# Fitting a nanobody to an acidic, aromatic site on a cupin domain

This site on a cupin domain-containing protein mixes carboxylates with aromatic rings, prolines and other nonpolar groups, spread over strands and loops. The chemical problem is that covering nonpolar surface is generally favorable, while stripping water from the charges beside it is costly.

Target sequence: MVDDSSDWPWPQSLDAVTAAPDSHIVLMENEQVRVVEVVILPGEKEPMHTHRWPSVMLVDRAARIRYYDEDENVAFESPEREANETAERSPPETEWMEPEPPHAVENIDTIPYHALRVELKNG

Starting nanobody: EVQLVESGGGLVQPGGSLRLSCAASGFTFSKSDYIHWVRRAPGKGEELVARIYLFNGKTYYADSVKGRFTISADISKNTAYLQMNSLRVEDTAVYYCARGFPGRQNLVRLSDFGHWGQGTLVTVSS

Predicted starting complex, target first:
């Protein structure tokens, strides 16, 4: 059985803003929230990191990605675009994100990946 | 080769039960995985039936199956399950297991997943 735990088993050194600082920029922080800007440039792969708090994530520039799980296996890879598709911006997408164990995202597209992540410290 | 293989489908009368299995091979389920069950019924598109996040065990169920179906996973057996109780004729469909990931946990269309199985047919008929 996989169950949610009040304990977080990974160290602070694997927190996203510490372990992947080039792609996770803190925009503001207080006792309730931490707002993080997520930017992954074309061809770049994040170091392995965690997200300990649940969050609301607004993706305003989706890009083709490769998602690596904690064992560094590829769990997902965006398909190539069709010949008649463009890398135009889509409308922003908003998702609820559960806490995430170690993972890394690689931008395999020609445009930057951009998102905002509002982490809920009491969430 | 990465594969998901569904099993446990068959013919059952209304009110009956079935347990579907989804075995992974060529990879090991990890805590960052979501496992989805998606079904295709005749004359309908794909419907997300249930989903589980392996890290914390949180689940989602479509309203049409809530209270009747239970998704679970046993990471040590590299297998996910869908327990289907109180089956109705409307549950007749091919059931697919799919591997999801964080940030796209509401996916429904099978072609949007990285990996999904060939499906197992469930027929509920009196």
């Amino acid at each position: 059985m996989v169950d949610d735990s009040s304990d977080w088993p990974w160290p602070q050194s694997l927190d996203a803003v510490t372990a992947a600082p080039d792609s996770h920029i803190v925009l503001m922080e207080n006792e309730q929230v931490r707002v993080v800007e997520v930017v992954i440039l074309p061809g770049e792969k994040e170091p392995m990191h965690t997200h300990r708090w649940p969050s609301v994530m607004l993706v305003d520039r989706a890009a083709r990605i490769r998602y690596y799980d904690e064992d560094e296996n590829v769990a997902f890879e965006s398909p190539e675009r069709e010949a008649n598709e463009t890398a135009e911006r889509s409308p922003p997408e908003t998702e609820w994100m559960e806490p995430e164990p170690p993972h890394a995202v690689e931008n395999i597209d020609t445009i930057p990946y951009h998102a905002l992540r509002v982490e809920l410290k009491n969430g | 080769e990465v594969q998901l293989v569904e099993s446990g489908g068959g013919l059952v009368q209304p009110g009956g039960s079935l347990r579907l299995s989804c075995a992974a091979s060529g990879f090991t389920f990890s805590k960052s995985d979501y496992i989805h069950w998606v079904r295709r019924a005749p004359g309908k598109g794909e419907e997300l039936v249930a989903r589980i996040y392996l890290f914390n065990g949180k689940t989602y169920y479509a309203d049409s199956v809530k209270g009747r179906f239970t998704i679970s996973a046993d990471i040590s057996k590299n297998t996910a399950y869908l327990q289907m109780n109180s089956l109705r004729v409307e549950d007749t469909a091919v059931y697919y297991c799919a591997r999801g990931f964080p940030g796209r946990q509401n996916l429904v269309r099978l072609s949007d997943f990285g990996h999904w199985g060939q499906g197992t047919l469930v027929t509920v008929s009196s």

Nothing here has been assayed: structures and effects on binding are all model predictions. Residues are numbered sequentially along each chain, without an antibody numbering scheme. Mutations are always in the binder, and each mutant is compared with the parent sequence, meaning the best design so far.

## 1. L54V and F55R

In CDR2, L54 has no stable target contact, while F55 rests against target W8, W10, P99 and P101. With both mutated, the modelled interface deteriorates sharply.

The mutant cannot be placed reliably, so there are no new contacts to read. Putting a charge where a ring met tryptophans and prolines is the likely problem, although L54V may contribute.

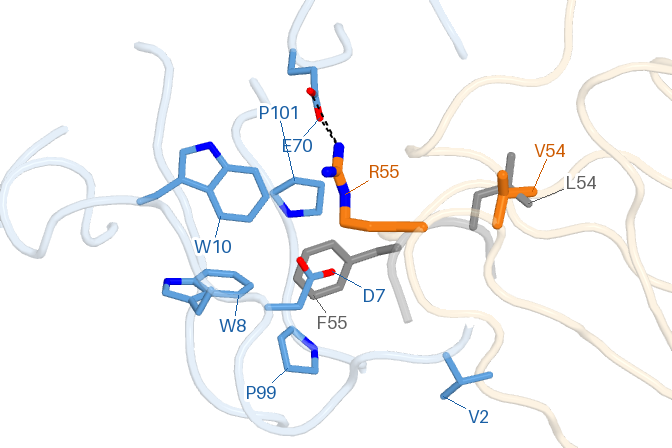
F55R and L54V near target W8, W10, P99 and P101, with old side chains in gray, new ones in orange and target residues in blue. In every panel, a dashed line is a polar contact in that particular model; the text goes by what most predictions agree on, which may be fewer bonds.

## 2. F55V and G114R

This mutant shrinks the same phenylalanine and replaces CDR3 G114, which grazes target F76. Predicted affinity falls steeply.

Again, no dependable pose emerges. Valine is nonpolar but may be too short to cover the tryptophan and proline patch. The effect of the new arginine cannot be separated from that loss.

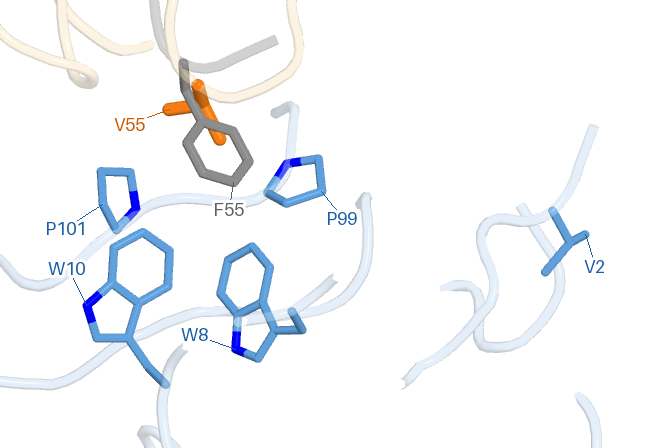
F55V beside target W8, W10, P99 and P101.

## 3. S32W

S32 in CDR1 lightly contacts target Y67, D69, E70 and P101. Tryptophan here is predicted to impair binding severely.

The model finds no convincing arrangement for the complex. Plausibly, the gap around the serine is too small for an indole ring.

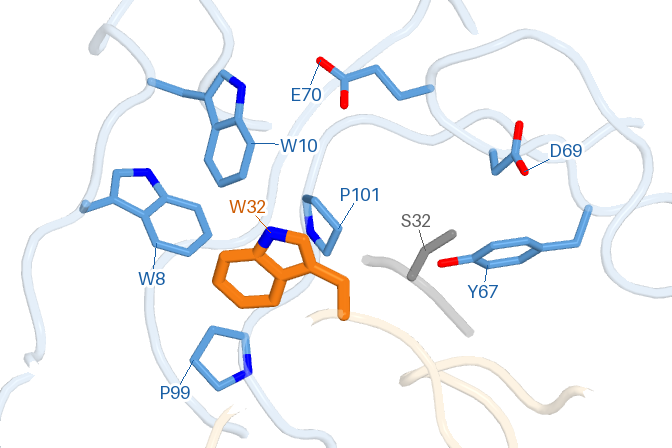
S32W among target Y67, D69, E70 and P101.

## 4. Y53G and L54S

CDR2 Y53 lies against target E98 and hydrogen-bonds to the backbone of target P99, whereas L54 has no steady partner. The modelled interaction gets weaker.

Neither new residue holds a contact, and the pose shifts. Binder Y34 takes over the tyrosine's contacts and G103 gains a backbone hydrogen bond to target E98, but S30, N56 and R99 each lose an interaction. Removing the ring probably drives this rearrangement, though the mutations are not tested separately.

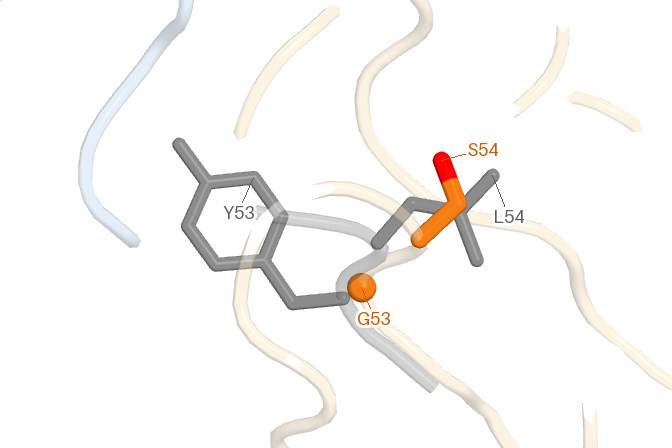
Y53G and L54S, with the old binder overlaid on the new pose and no target residue near enough to draw.

## 5. S32T and N56D

Binder S32 sits loosely by target Y67 and D69, and N56 in CDR2 hydrogen-bonds to target E98. Predicted binding is reduced.

T32 packs against target Y67, D69 and P101, but D56 puts a negative charge beside target E98, and binder R99 loses its salt bridge to target D69. These electrostatic costs seem to outweigh the added packing.

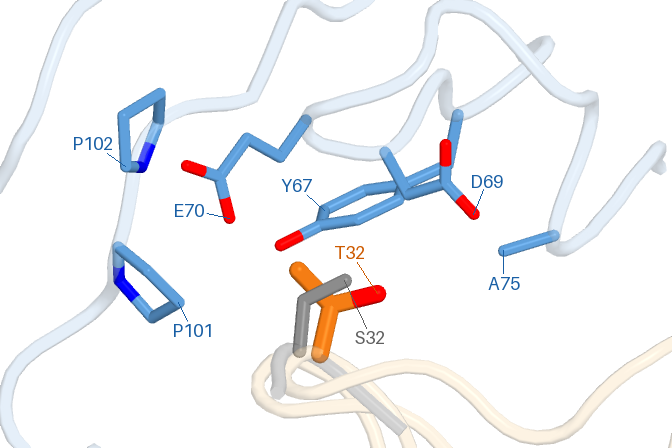
S32T next to target Y67, D69 and P101.

## 6. G57A

G57 in CDR2 makes no persistent contact with the target. Predicted binding is essentially unchanged, and the parent sequence keeps its glycine.

Alanine finds no partner either, which suggests that its methyl group is tolerated but has nothing to do.

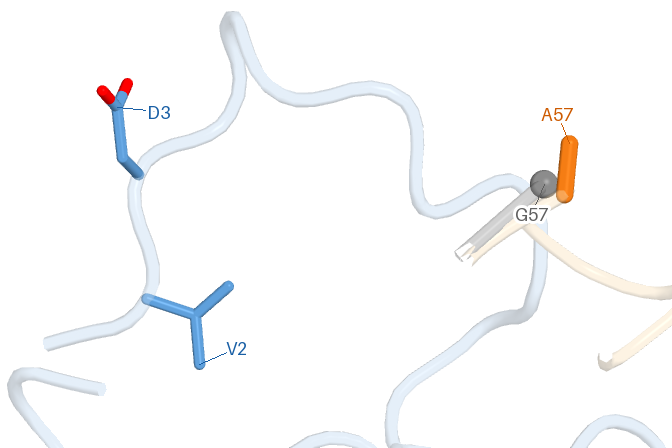
G57A with target V2 and D3.

## 7. G103F

CDR3 G103 only brushes target E95 and M97. With phenylalanine in its place, predicted affinity falls.

The ring reaches target I65, Y67 and M97. However, binder F101 loses its packing with target Y67, P102 with target E100, and S30 with target D69. The added bulk appears to gain its contacts at the expense of existing ones.

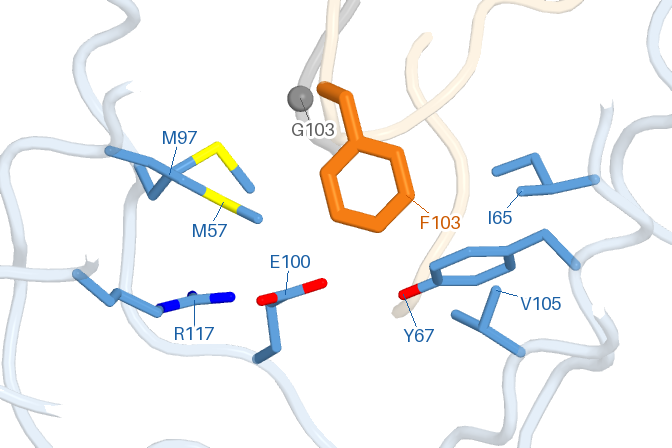
G103F against target I65, Y67 and M97.

## 8. Q105P

Q105 in CDR3 hydrogen-bonds to the backbone of target W96. The modelled interface improves, and Q105P enters the parent sequence.

Proline trades that bond for packing against target E95 and M97, while binder S30 and R99 lose their interactions with target D69. Proline restricts the backbone, so it may hold CDR3 in a shape that suits this strand.

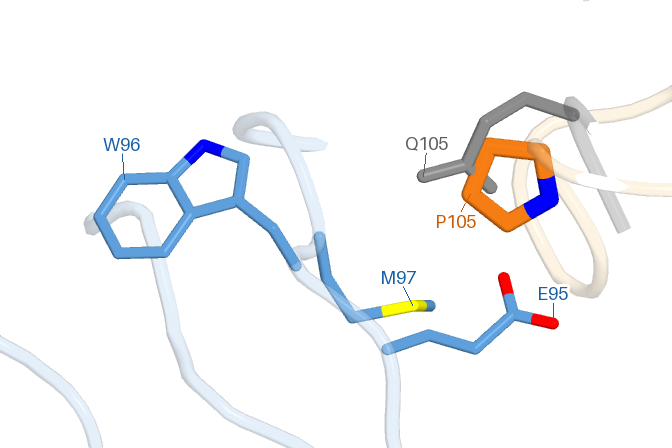
Q105P alongside target E95, W96 and M97.

## 9. K31R and R104Q

In the current parent sequence, CDR1 K31 skims target W10, E70 and P101, while CDR3 R104 forms salt bridges with target E93 and E95. Predicted affinity rises, and both mutations are carried forward.

R31 lies against target W10 and forms a salt bridge with target E70, and binder F55 regains packing with target P99. Q104 gives up the salt bridges and just grazes target F76. Arginine's flat, charged end suits a spot between an indole and a carboxylate, but the gain can only be assigned to the pair.

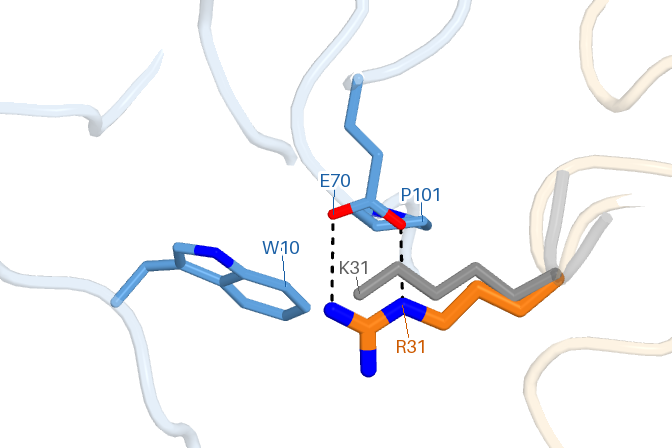
K31R near target W10, E70 and P101.

## 10. P102V

CDR3 P102 nestles against target Y67 and E100. Valine is predicted to impair binding.

It keeps those partners and adds target M97, and binder S30 and Q104 also gain packing. However, binder F101 loses target I65. The contacts alone do not clearly explain the result; the proline may help position its aromatic neighbor.

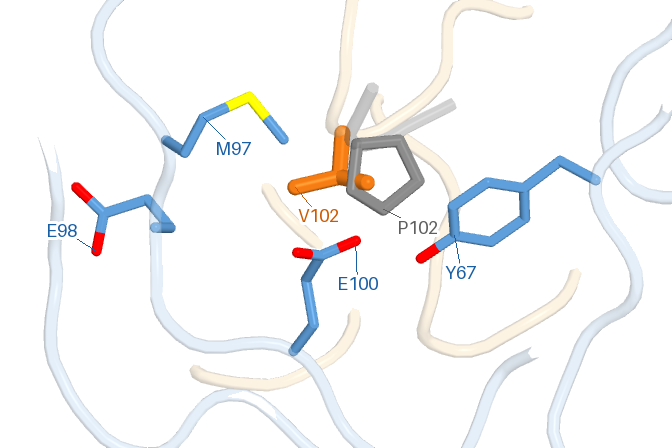
P102V with target Y67, M97 and E100.

## 11. F101Q

That neighbor, F101, spans target I65, Y67 and F76. When it becomes glutamine, the modelled interaction gets weaker.

Q101 retains only target F76, and binder P102 exchanges target E100 for F76. A flexible amide is probably a poor substitute for a ring on this hydrophobic surface.

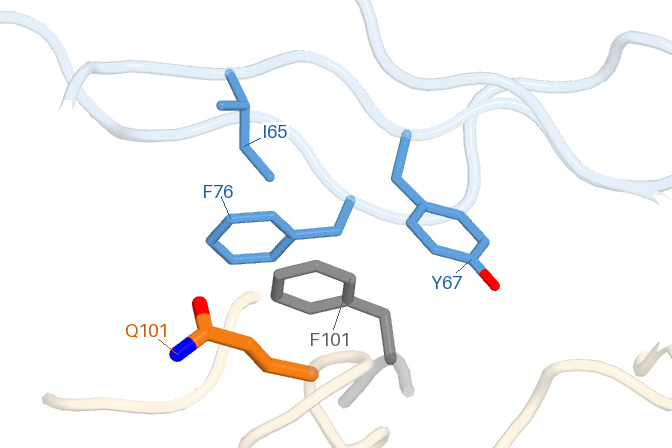
F101Q facing target I65, Y67 and F76.

## 12. Y34H and R99S

CDR1 Y34 makes marginal contact with target E98, and CDR3 R99 leans on target A75. Predicted binding is greatly reduced.

Neither replacement engages the target steadily, and binder P102 loses target E100. So little visible change hardly explains so large a drop. Lost positive charge or lost support for CDR3 could matter, and either mutation could be responsible.

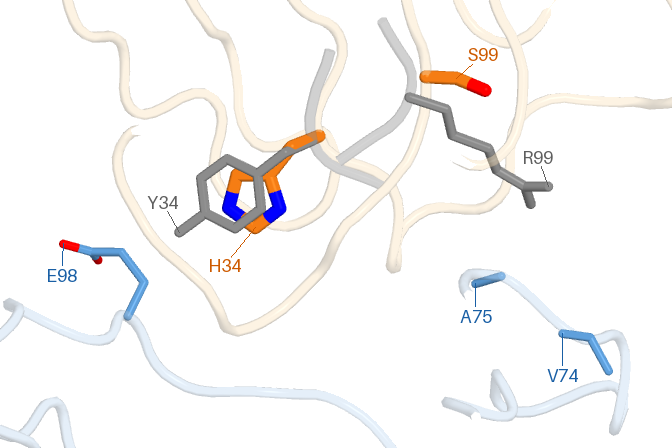
R99S and Y34H with target V74, A75 and E98.

## 13. P105H

Binder P105 now rests on target E95. With histidine there, the modelled interface deteriorates.

H105 packs against target E95 and W96 and hydrogen-bonds to both, to W96 through its backbone. Binder S30, S32 and R99 gain contacts too. These gains do not account for the outcome, which fits the idea that proline's backbone restraint matters more.

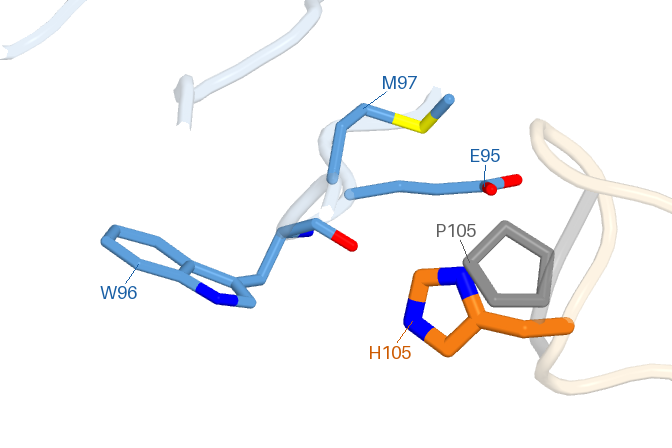
P105H beside target E95, W96 and M97.

## 14. G114L

Binder G114 makes only glancing contact with target F76. Leucine is predicted to improve binding and joins the parent sequence.

L114 covers target V74, F76 and E77. Binder S30 and R99 recover their interactions with target D69 and S32 packs against target P101, although F55 loses target P99. Burial of nonpolar surface is the likely benefit. Arginine may suit this spot less well, but mutant 2 cannot settle that because it also carries F55V.

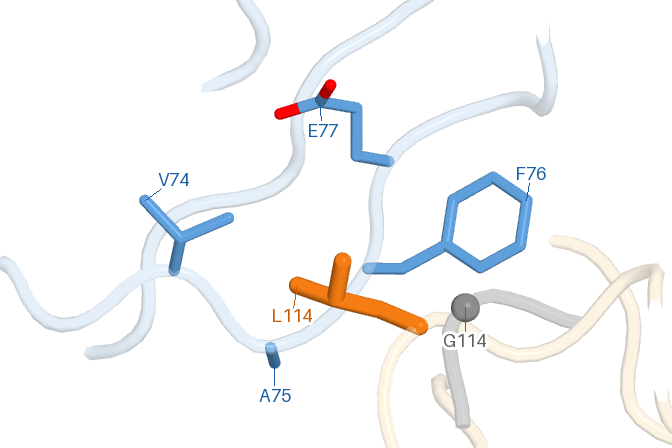
G114L near target V74, F76 and E77.

## 15. P105Q

This mutation restores the starting glutamine in place of the proline that sits against target E95. Predicted affinity falls sharply, so proline stays.

Q105 recovers its hydrogen bond to the backbone of target W96, while binder L107 loses its packing with target F76. As with histidine, hydrogen bonding apparently cannot replace proline's influence on the loop. The loss is larger than the gain in mutant 8, hinting that the later mutations depend on this proline.

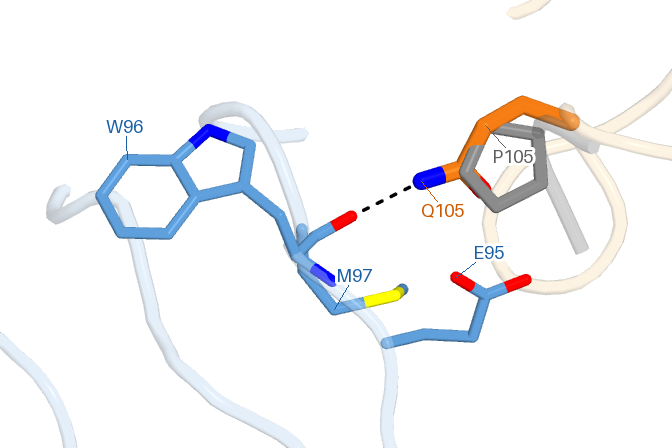
P105Q next to target E95, W96 and M97.

## What this target wants from a binder

The best design is mutant 14, which carries K31R, R104Q, Q105P and G114L. Its predicted binding is greatly improved over the start, and its interface is modelled with confidence.

Final sequence: EVQLVESGGGLVQPGGSLRLSCAASGFTFSRSDYIHWVRRAPGKGEELVARIYLFNGKTYYADSVKGRFTISADISKNTAYLQMNSLRVEDTAVYYCARGFPGQPNLVRLSDFLHWGQGTLVTVSS

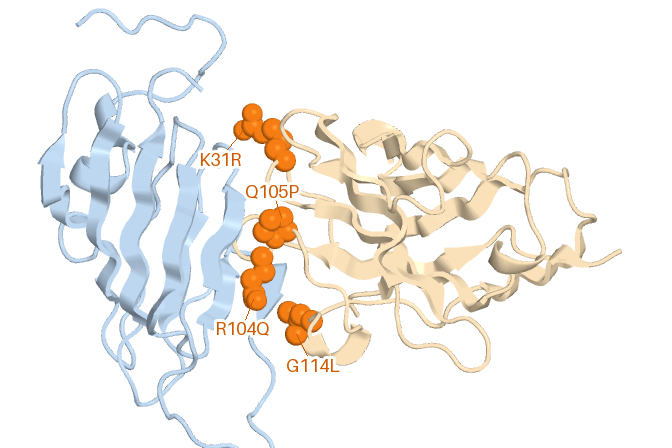
The final complex, with the target in pale blue, the binder in pale orange and side chains that differ from the start as orange spheres.

The predictions favor nonpolar coverage of the target's aromatic patches. Binder F55 meets target W8 and W10, F101 meets target I65, Y67 and F76, and L107 and L114 also gather around target F76. Proline is preferred at binder positions 102 and 105, probably for loop shape.

Near the carboxylates, the predictions favor positive or neutral polar partners: R31 for target E70, R99 for target D69, and Y53, N56 and K58 for target E98. These assignments, like that of F55, rest on modelled contacts and, at most, paired mutations. Salt bridges are not all essential, since those of binder R104 are lost in a favored mutant.

The predictions argue against an acid beside target E98, large rings at binder positions 32 and 103, removing interface aromatics, and trading the CDR3 prolines for extra contacts.